Single replacements in a nanobody directed at a Rheinheimera DUF6795 domain-containing protein

Target, a DUF6795 domain-containing protein from Rheinheimera: MFSWFKKYDVHLSPAVQGQVLLNGQPLVGAVVSRELNYDKEFVDKTTTDAKGHFSFTEKNIRSRKPGSLWEMRTRQVIVVHHNQQPYLLWYLTTSSIKPQQAVVQRLAALNCDLKDEEQDQVFANVETPHFPHGVVSICRWPD

Starting nanobody, numbered sequentially along the chain rather than by an antibody scheme: EVQLVESGGGLVQAGGSLRLSCVASGIDISEALLAWYRQPPGNERDWVATITLGTTFYADSVKGRFTVSRDNAKNTLYLQMNSLEPEDTATYYCWDLRNRIWGQGTLVTVSS

Predicted structure:
Amino acid sequence: MFSWFKKYDVHLSPAVQGQVLLNGQPLVGAVVSRELNYDKEFVDKTTTDAKGHFSFTEKNIRSRKPGSLWEMRTRQVIVVHHNQQPYLLWYLTTSSIKPQQAVVQRLAALNCDLKDEEQDQVFANVETPHFPHGVVSICRWPD
Amino acid sequence: EVQLVESGGGLVQAGGSLRLSCVASGIDISEALLAWYRQPPGNERDWVATITLGTTFYADSVKGRFTVSRDNAKNTLYLQMNSLEPEDTATYYCWDLRNRIWGQGTLVTVSS
Repeated sequence: MFSWFKKYDVHLSPAVQGQVLLNGQPLVGAVVSRELNYDKEFVDKTTTDAKGHFSFTEKNIRSRKPGSLWEMRTRQVIVVHHNQQPYLLWYLTTSSIKPQQAVVQRLAALNCDLKDEEQDQVFANVETPHFPHGVVSICRWPD
Repeated sequence: EVQLVESGGGLVQAGGSLRLSCVASGIDISEALLAWYRQPPGNERDWVATITLGTTFYADSVKGRFTVSRDNAKNTLYLQMNSLEPEDTATYYCWDLRNRIWGQGTLVTVSS
């Protein structure tokens, strides 16, 4: 009976720290948008500074959807437009409602150059090893 | 396999309207990140509009005249083009940002 009214803490996105370059030079004043979708759509925007840096704060919500019969997923999308053209900085779908270590680490260093092509990038999921993270992004994480 | 198929192009007089369609298969249009591009004859492909999960974006040259929408039941993206000008003459393509897939294009010719 009480589970019908229970709300859960749902982690939609960790804090984001990133940089946008164009051919190695900071892209200044570009609008970066973040869209987070779980039970509804949340959109926020920021602009790149003089060194091409941008950030978003962590986003968490309260939701009854985890207690429902339907499996829910969070979609995380980060896009920048330059010369009125879209560049996909981050696309991830996850069924986790908690912070995930590899996602937190990658979004803390979202470093992108608009000269780079989009790639499917796969990285280990420490919390759920059978389901690796699949991210679509122009950004790079050197190792 | 993901495919995008554009249609609805044709010859139209300046000031007229057309609606282009992009029918998707292999993806769910309601969750897709899609864009319209156009390629004028002899020129590079130009961005027209983007539709994301909850936001639409338009090039300055088409803002107020073109509208992007989707029909989830038909798995179709639309581009409604009003107040067409000869400069809108181009082959129009839809693009899936996530899967990096182009459609084959549909030609729009706007006569003076």

All structures and effects described here come from computational prediction, and none has been confirmed by experiment.

L53A is expected to weaken the complex with the target greatly. In the starting nanobody, Leu53 of CDR2 makes a backbone hydrogen bond to target Glu35 and rests against target Val77. The mutant has no reliable modelled pose. Alanine can offer the same backbone groups, so the likely cost is the nonpolar bulk that covers the valine.

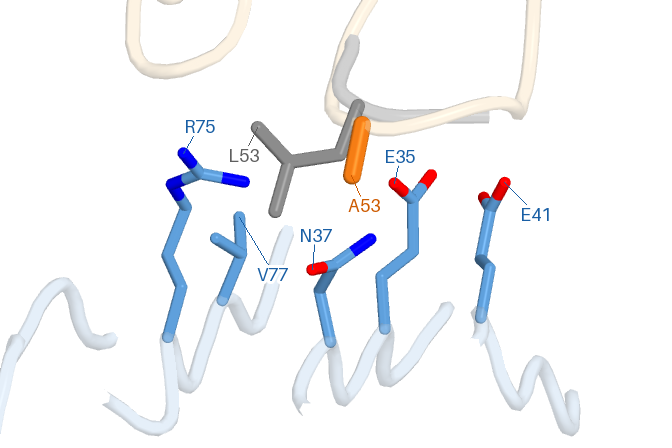
L53A near target Glu35, Arg75 and Val77, with the old side chain in gray, the new one in orange and target residues in blue. Only one of the repeated predictions is pictured each time, with dashes for its possible hydrogen bonds; the discussion ignores those that don't recur across predictions.

With L33R on the binder, predicted affinity falls far below that of the parent sequence, still the starting nanobody. Leu33 of CDR1 lies against target Val77 and Tyr91, and the arginine mutant cannot be placed with confidence. A long, charged side chain is probably a poor substitute on this largely nonpolar surface.

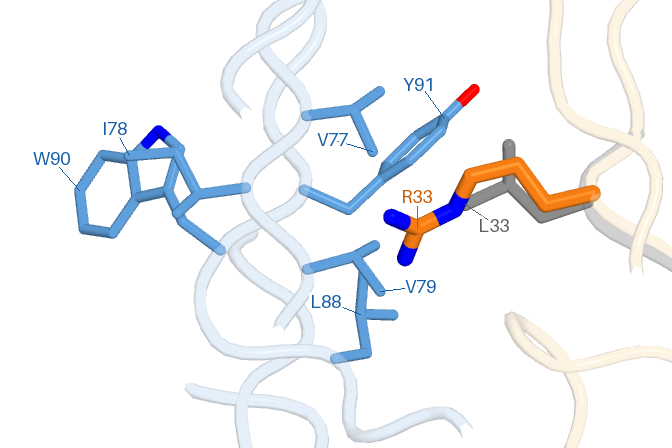
L33R laid onto the earlier design's pose, with target Val77, Val79, Leu88 and Tyr91.

The R98F mutant's predicted affinity for the target decreases. Arg98 of CDR3 leans on target Tyr91 and forms no salt bridge. Phenylalanine might seem a reasonable partner for a tyrosine, but no dependable pose emerges. Its rigid ring may fit the space less well than the flexible arginine.

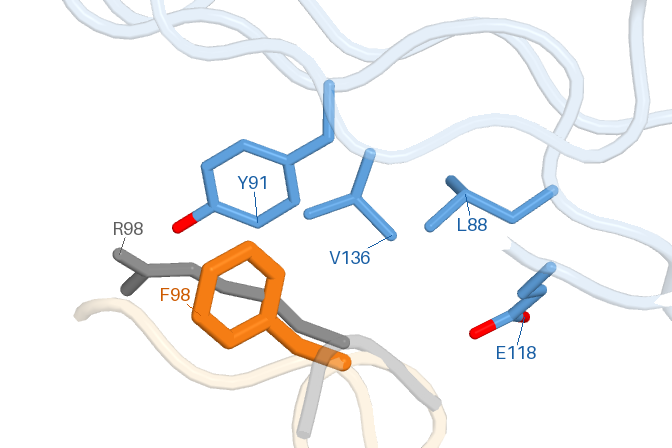
R98F with target Leu88, Tyr91, Glu118 and Val136.

For L33A, modelled binding worsens sharply. The leucine's contacts with target Val77 and Tyr91 give way to an uncertain pose, although this replacement adds no charge. Taken with the arginine result, this suggests that binder position 33 needs a side chain both nonpolar and large enough to reach those residues.

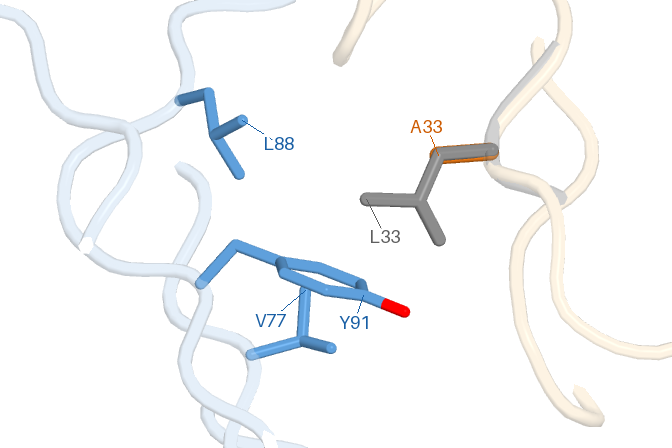
L33A laid onto the earlier design's pose, with target Val77, Leu88 and Tyr91.

The binder bearing F57L is predicted to underperform the parent sequence by a wide margin. Phe57 of CDR2 sits against target His81, whereas the leucine mutant has no well-defined placement. Leucine is also hydrophobic, so the flat face or longer reach of the aromatic ring may be what suits the histidine.

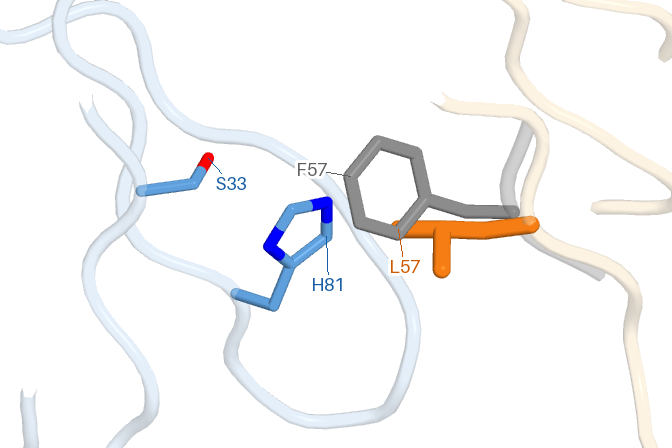
F57L with target Ser33 and His81.

R100N is expected to weaken the complex. Arg100 of CDR3 lies along target Glu118 and forms salt bridges with both that residue and Asp120. The mutant's pose is too uncertain to assign contacts. Asparagine is shorter and neutral, and presumably cannot complement this acidic patch as arginine does.

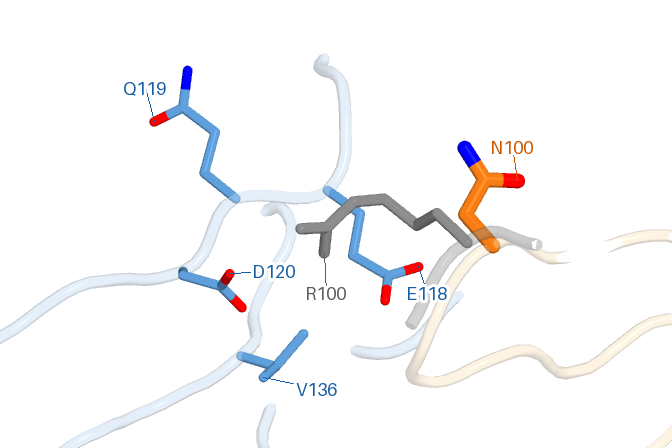
R100N with target Glu118, Gln119, Asp120 and Val136.

With L97M on the binder, computed affinity drops steeply relative to the parent sequence. Leu97 of CDR3 touches target Pro86, and the methionine mutant yields no trustworthy pose. Losing the branched shape of leucine could matter, but the contact does not explain so large an effect from a conservative replacement.

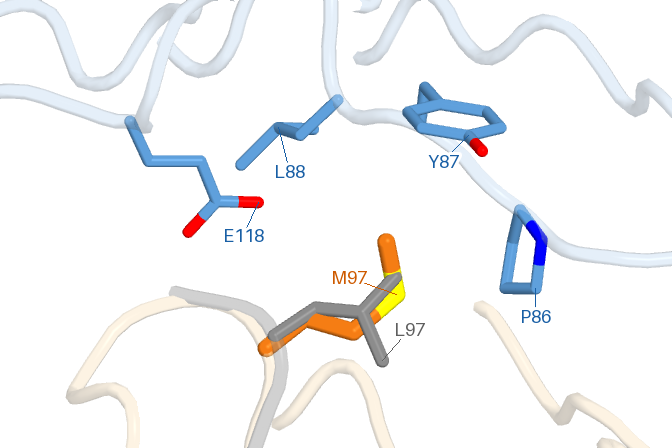
L97M with target Pro86, Tyr87, Leu88 and Glu118.

The G54Y mutant's predicted affinity for the target increases. Gly54 of CDR2 contributes only a backbone hydrogen bond to target Glu35. Tyrosine keeps that bond, spreads over target Glu35, Asn37, Glu41 and Val43, and adds a hydrogen bond to Asn37. A neutral ring with a polar tip plausibly suits this mixed strand surface, which glycine leaves uncovered.

Contacts also shift elsewhere. Binder Glu31 gains a backbone hydrogen bond to target Tyr91, binder Tyr37 gains a hydrogen bond to target Gln85, and binder Phe57 reaches target Pro86. Binder Trp47 and Leu97 part from target His81 and Pro86, respectively, and binder Arg100 loses its salt bridge to target Glu118. G54Y is carried forward, and this mutant becomes the parent sequence.

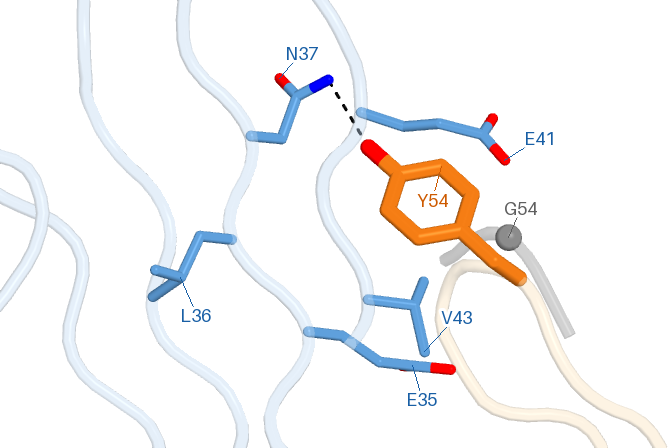
G54Y with target Glu35, Asn37, Glu41 and Val43.

When F57L is made in the Tyr54 background, modelled binding worsens greatly. Binder Phe57 now spans target His81 and Pro86, and the leucine mutant again lacks a credible pose. The added contacts at binder position 54 apparently do not make the phenylalanine ring dispensable.

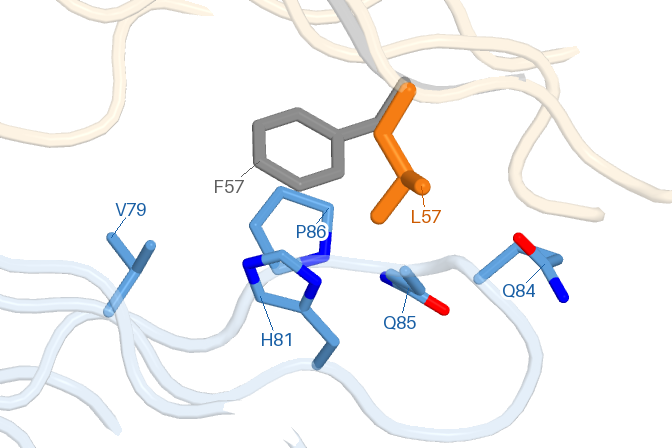
F57L laid onto the earlier design's pose, with target Val79, His81 and Pro86.

The binder bearing T50I is predicted to fall well short of the parent sequence. Thr50 of CDR2 abuts target Pro86, and no reliable arrangement is found with isoleucine. Both side chains branch at the beta carbon, but isoleucine is larger and has no hydroxyl. Crowding beside the proline is one possible cause, which the contacts cannot establish.

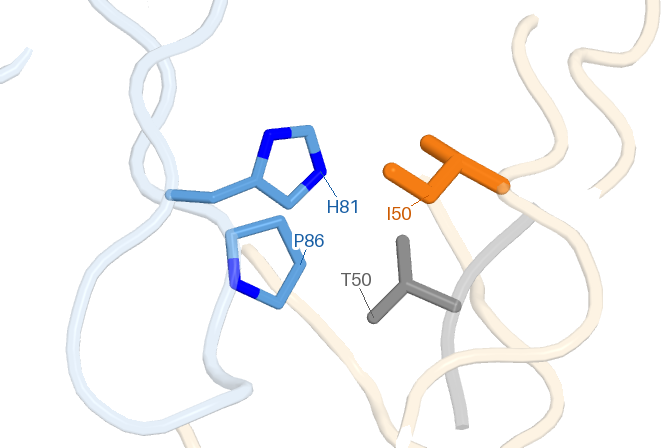
T50I with target His81 and Pro86.

R98I is expected to strengthen the complex greatly. In the parent sequence, binder Arg98 lies against target Tyr91 and Val136, and isoleucine meets the same residues, so the contacts alone do not account for the gain. A compact aliphatic side chain may fit this nonpolar site more closely while avoiding an unpaired charge, without the broad ring tried in R98F. The replacement is kept, and the parent sequence now carries G54Y+R98I.

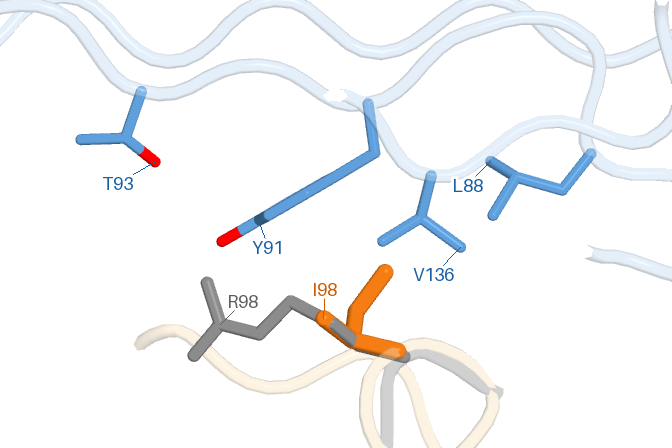
R98I with target Leu88, Tyr91, Thr93 and Val136.

With F57W on the binder, predicted affinity decreases relative to the parent sequence. Tryptophan retains the contact with target His81 but not the one with Pro86, which binder Leu97 now touches. Binder Leu33 leaves target Tyr91, and the hydrogen bonds from binder framework residues Tyr37 and Lys63 to target Gln85 and Gln84 are lost. The larger ring appears to disturb the seating of the nanobody, making phenylalanine the best fit of the residues tried here.

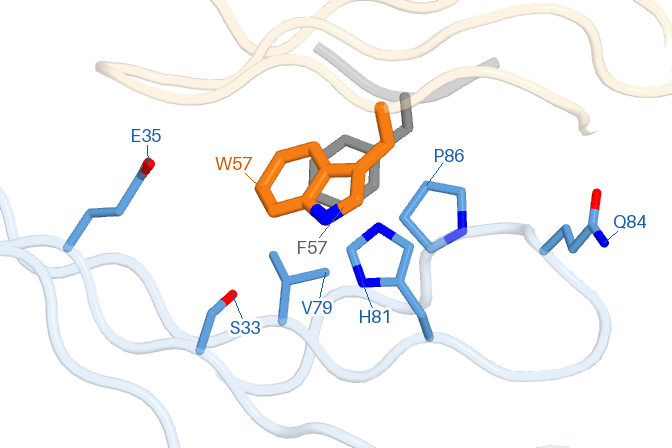
F57W with target Val79, His81, Gln84 and Pro86.

The I98P mutant's computed affinity for the target decreases sharply. Proline stays on target Tyr91 but exchanges Val136 for Leu88. Binder Tyr37 and Lys63 lose their hydrogen bonds to the target, and binder Phe57 leaves target Pro86; new contacts from binder Trp47, Asp60 and Leu97 do not appear to compensate. Proline is compact and nonpolar, but it has less reach than isoleucine and constrains the backbone, which may distort CDR3.

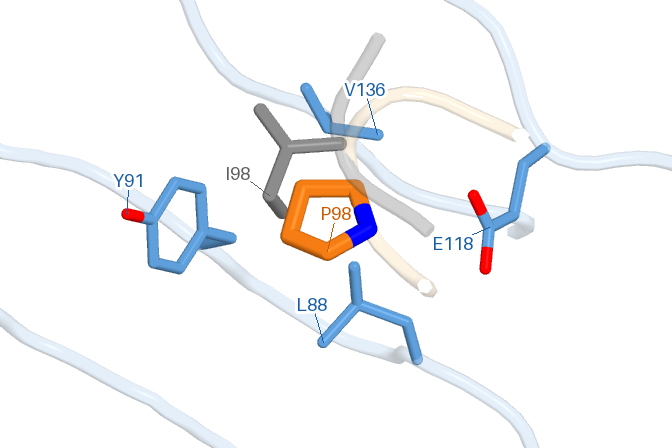
I98P with target Leu88, Tyr91 and Val136.

For Y54D, modelled binding worsens. Aspartate preserves the backbone hydrogen bond to target Glu35 and the contact with Glu41, but gives up the packing on Glu35, Asn37 and Val43 and the hydrogen bond to Asn37. Among other shifts, binder Glu31 loses its salt bridge to target Arg75. A short acidic side chain covers little of this surface and is probably unwelcome near the target's glutamates.

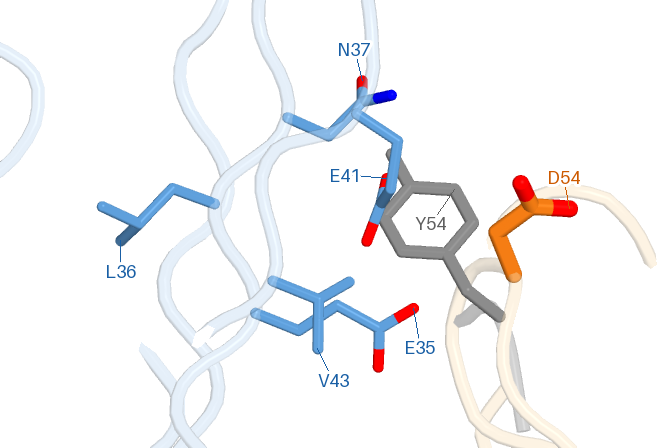
Y54D with target Glu35, Asn37, Glu41 and Val43.

The binder bearing I98E is predicted to perform far below the parent sequence. Glutamate still touches target Tyr91 and Val136, but sets a carboxylate against a nonpolar site, where shedding its water is likely to be costly. As with proline, binder Tyr37 and Lys63 lose their hydrogen bonds and binder Phe57 leaves target Pro86. The contacts gained, including a hydrogen bond from binder Thr50 to target His81, seem insufficient to offset this.

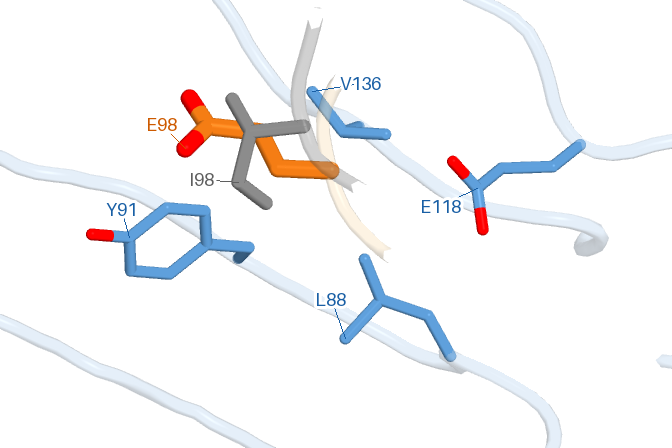
I98E with target Leu88, Tyr91, Glu118 and Val136.

Y54E is expected to weaken the complex. The backbone hydrogen bond to target Glu35 survives, but the new side chain packs only against target Glu41, bringing like charges close together. Binder Phe57 also loses target Pro86, and binder Lys63 its bond to target Gln84. Neither acidic replacement reproduces the contacts with target Asn37 and Val43, supporting the inference that the broad, uncharged tyrosine side chain is what helps.

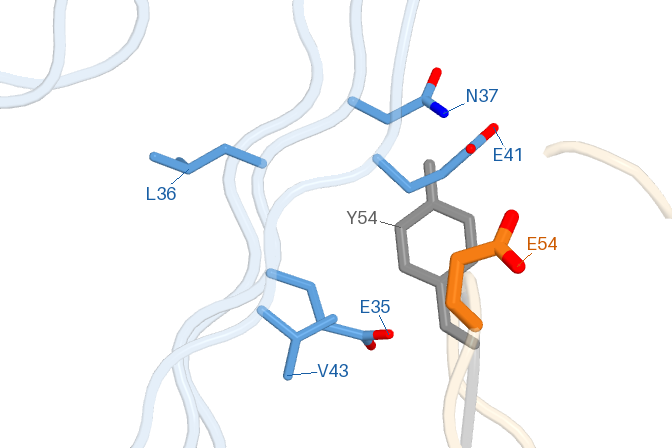
Y54E with target Glu35, Asn37, Glu41 and Val43.

With I98Y on the binder, predicted affinity decreases greatly relative to the parent sequence. Tyrosine contacts target Tyr91 and Val136 as isoleucine does, and binder Arg100 even regains its salt bridge to target Glu118. However, binder Tyr37, Leu53 and Phe57 lose interactions with target Gln85, Glu35 and Pro86, respectively. Together with R98F, this suggests that an aromatic ring is the wrong shape for the site, even when it reaches the same partners.

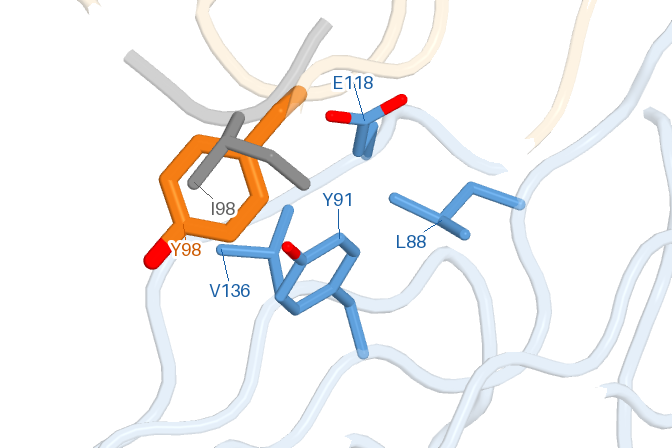
I98Y with target Leu88, Tyr91, Glu118 and Val136.

The R100T mutant's computed affinity for the target falls substantially. In the parent sequence, binder Arg100 runs along target Glu118 and Gln119 and forms a salt bridge with Asp120. Threonine retains only the Glu118 contact. Other contacts rearrange, with binder Leu33, Tyr37 and Leu53 losing interactions while Trp47, Thr50 and Leu97 gain them. As with asparagine, the loss of both length and positive charge is the probable cause.

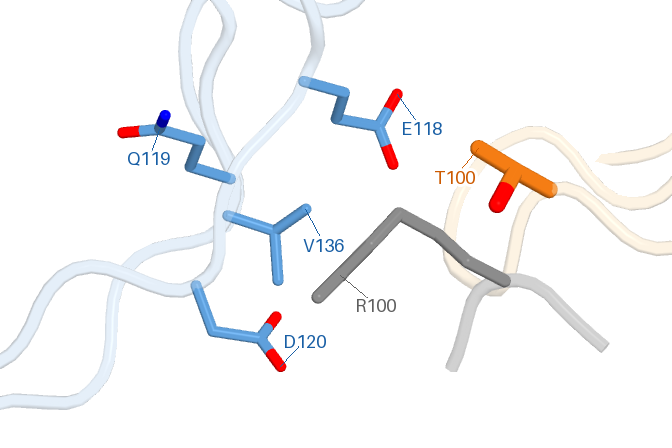
R100T with target Glu118, Gln119 and Asp120.

The best design overall is G54Y+R98I, which has a confidently modelled interface and is predicted to bind far better than the starting nanobody. Its sequence is: EVQLVESGGGLVQAGGSLRLSCVASGIDISEALLAWYRQPPGNERDWVATITLYTTFYADSVKGRFTVSRDNAKNTLYLQMNSLEPEDTATYYCWDLINRIWGQGTLVTVSS

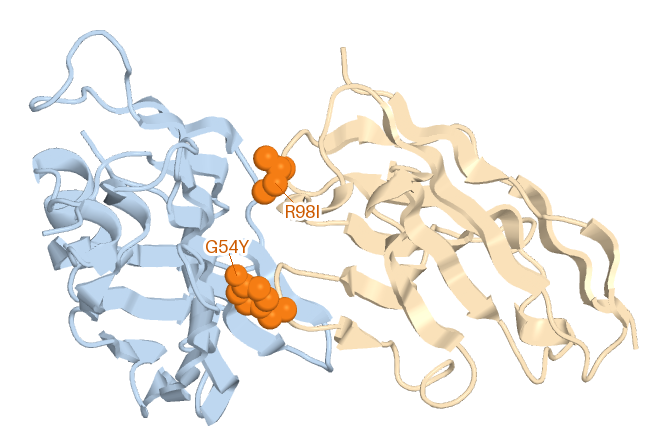
The whole final complex, with the target in pale blue, the binder in pale orange and the side chains that differ from the start as orange spheres.

Against this target, the predictions favor a binder that covers nonpolar strand residues with side chains of closely matched size. They favor leucine at binder position 33 on target Val77 and Tyr91, leucine at 53 on target Val77, and a compact, branched aliphatic residue, isoleucine, at 98 on target Tyr91 and Val136. Around target His81 and Pro86, they favor phenylalanine at binder position 57 and the small threonine at 50. Binder positions 52 to 55 form hydrogen bonds with target Glu35, and a neutral tyrosine at 54 extends this region to target Asn37, Glu41 and Val43. A long, positive side chain is preferred at binder position 100, facing target Glu118 and Asp120. The modelled salt bridge from binder Glu31 to target Arg75 and the framework contacts with target Gln84, Gln85 and Pro86 complete the interface, although no mutant tests them directly.

In the binder, the predictions argue against shortening Leu33 or Leu53, placing a charge at 33 or 98, placing an acid at 54, and using proline or an aromatic ring at 98. They also disfavor short neutral residues at 100, and even the apparently mild changes to isoleucine at 50, leucine or tryptophan at 57, and methionine at 97.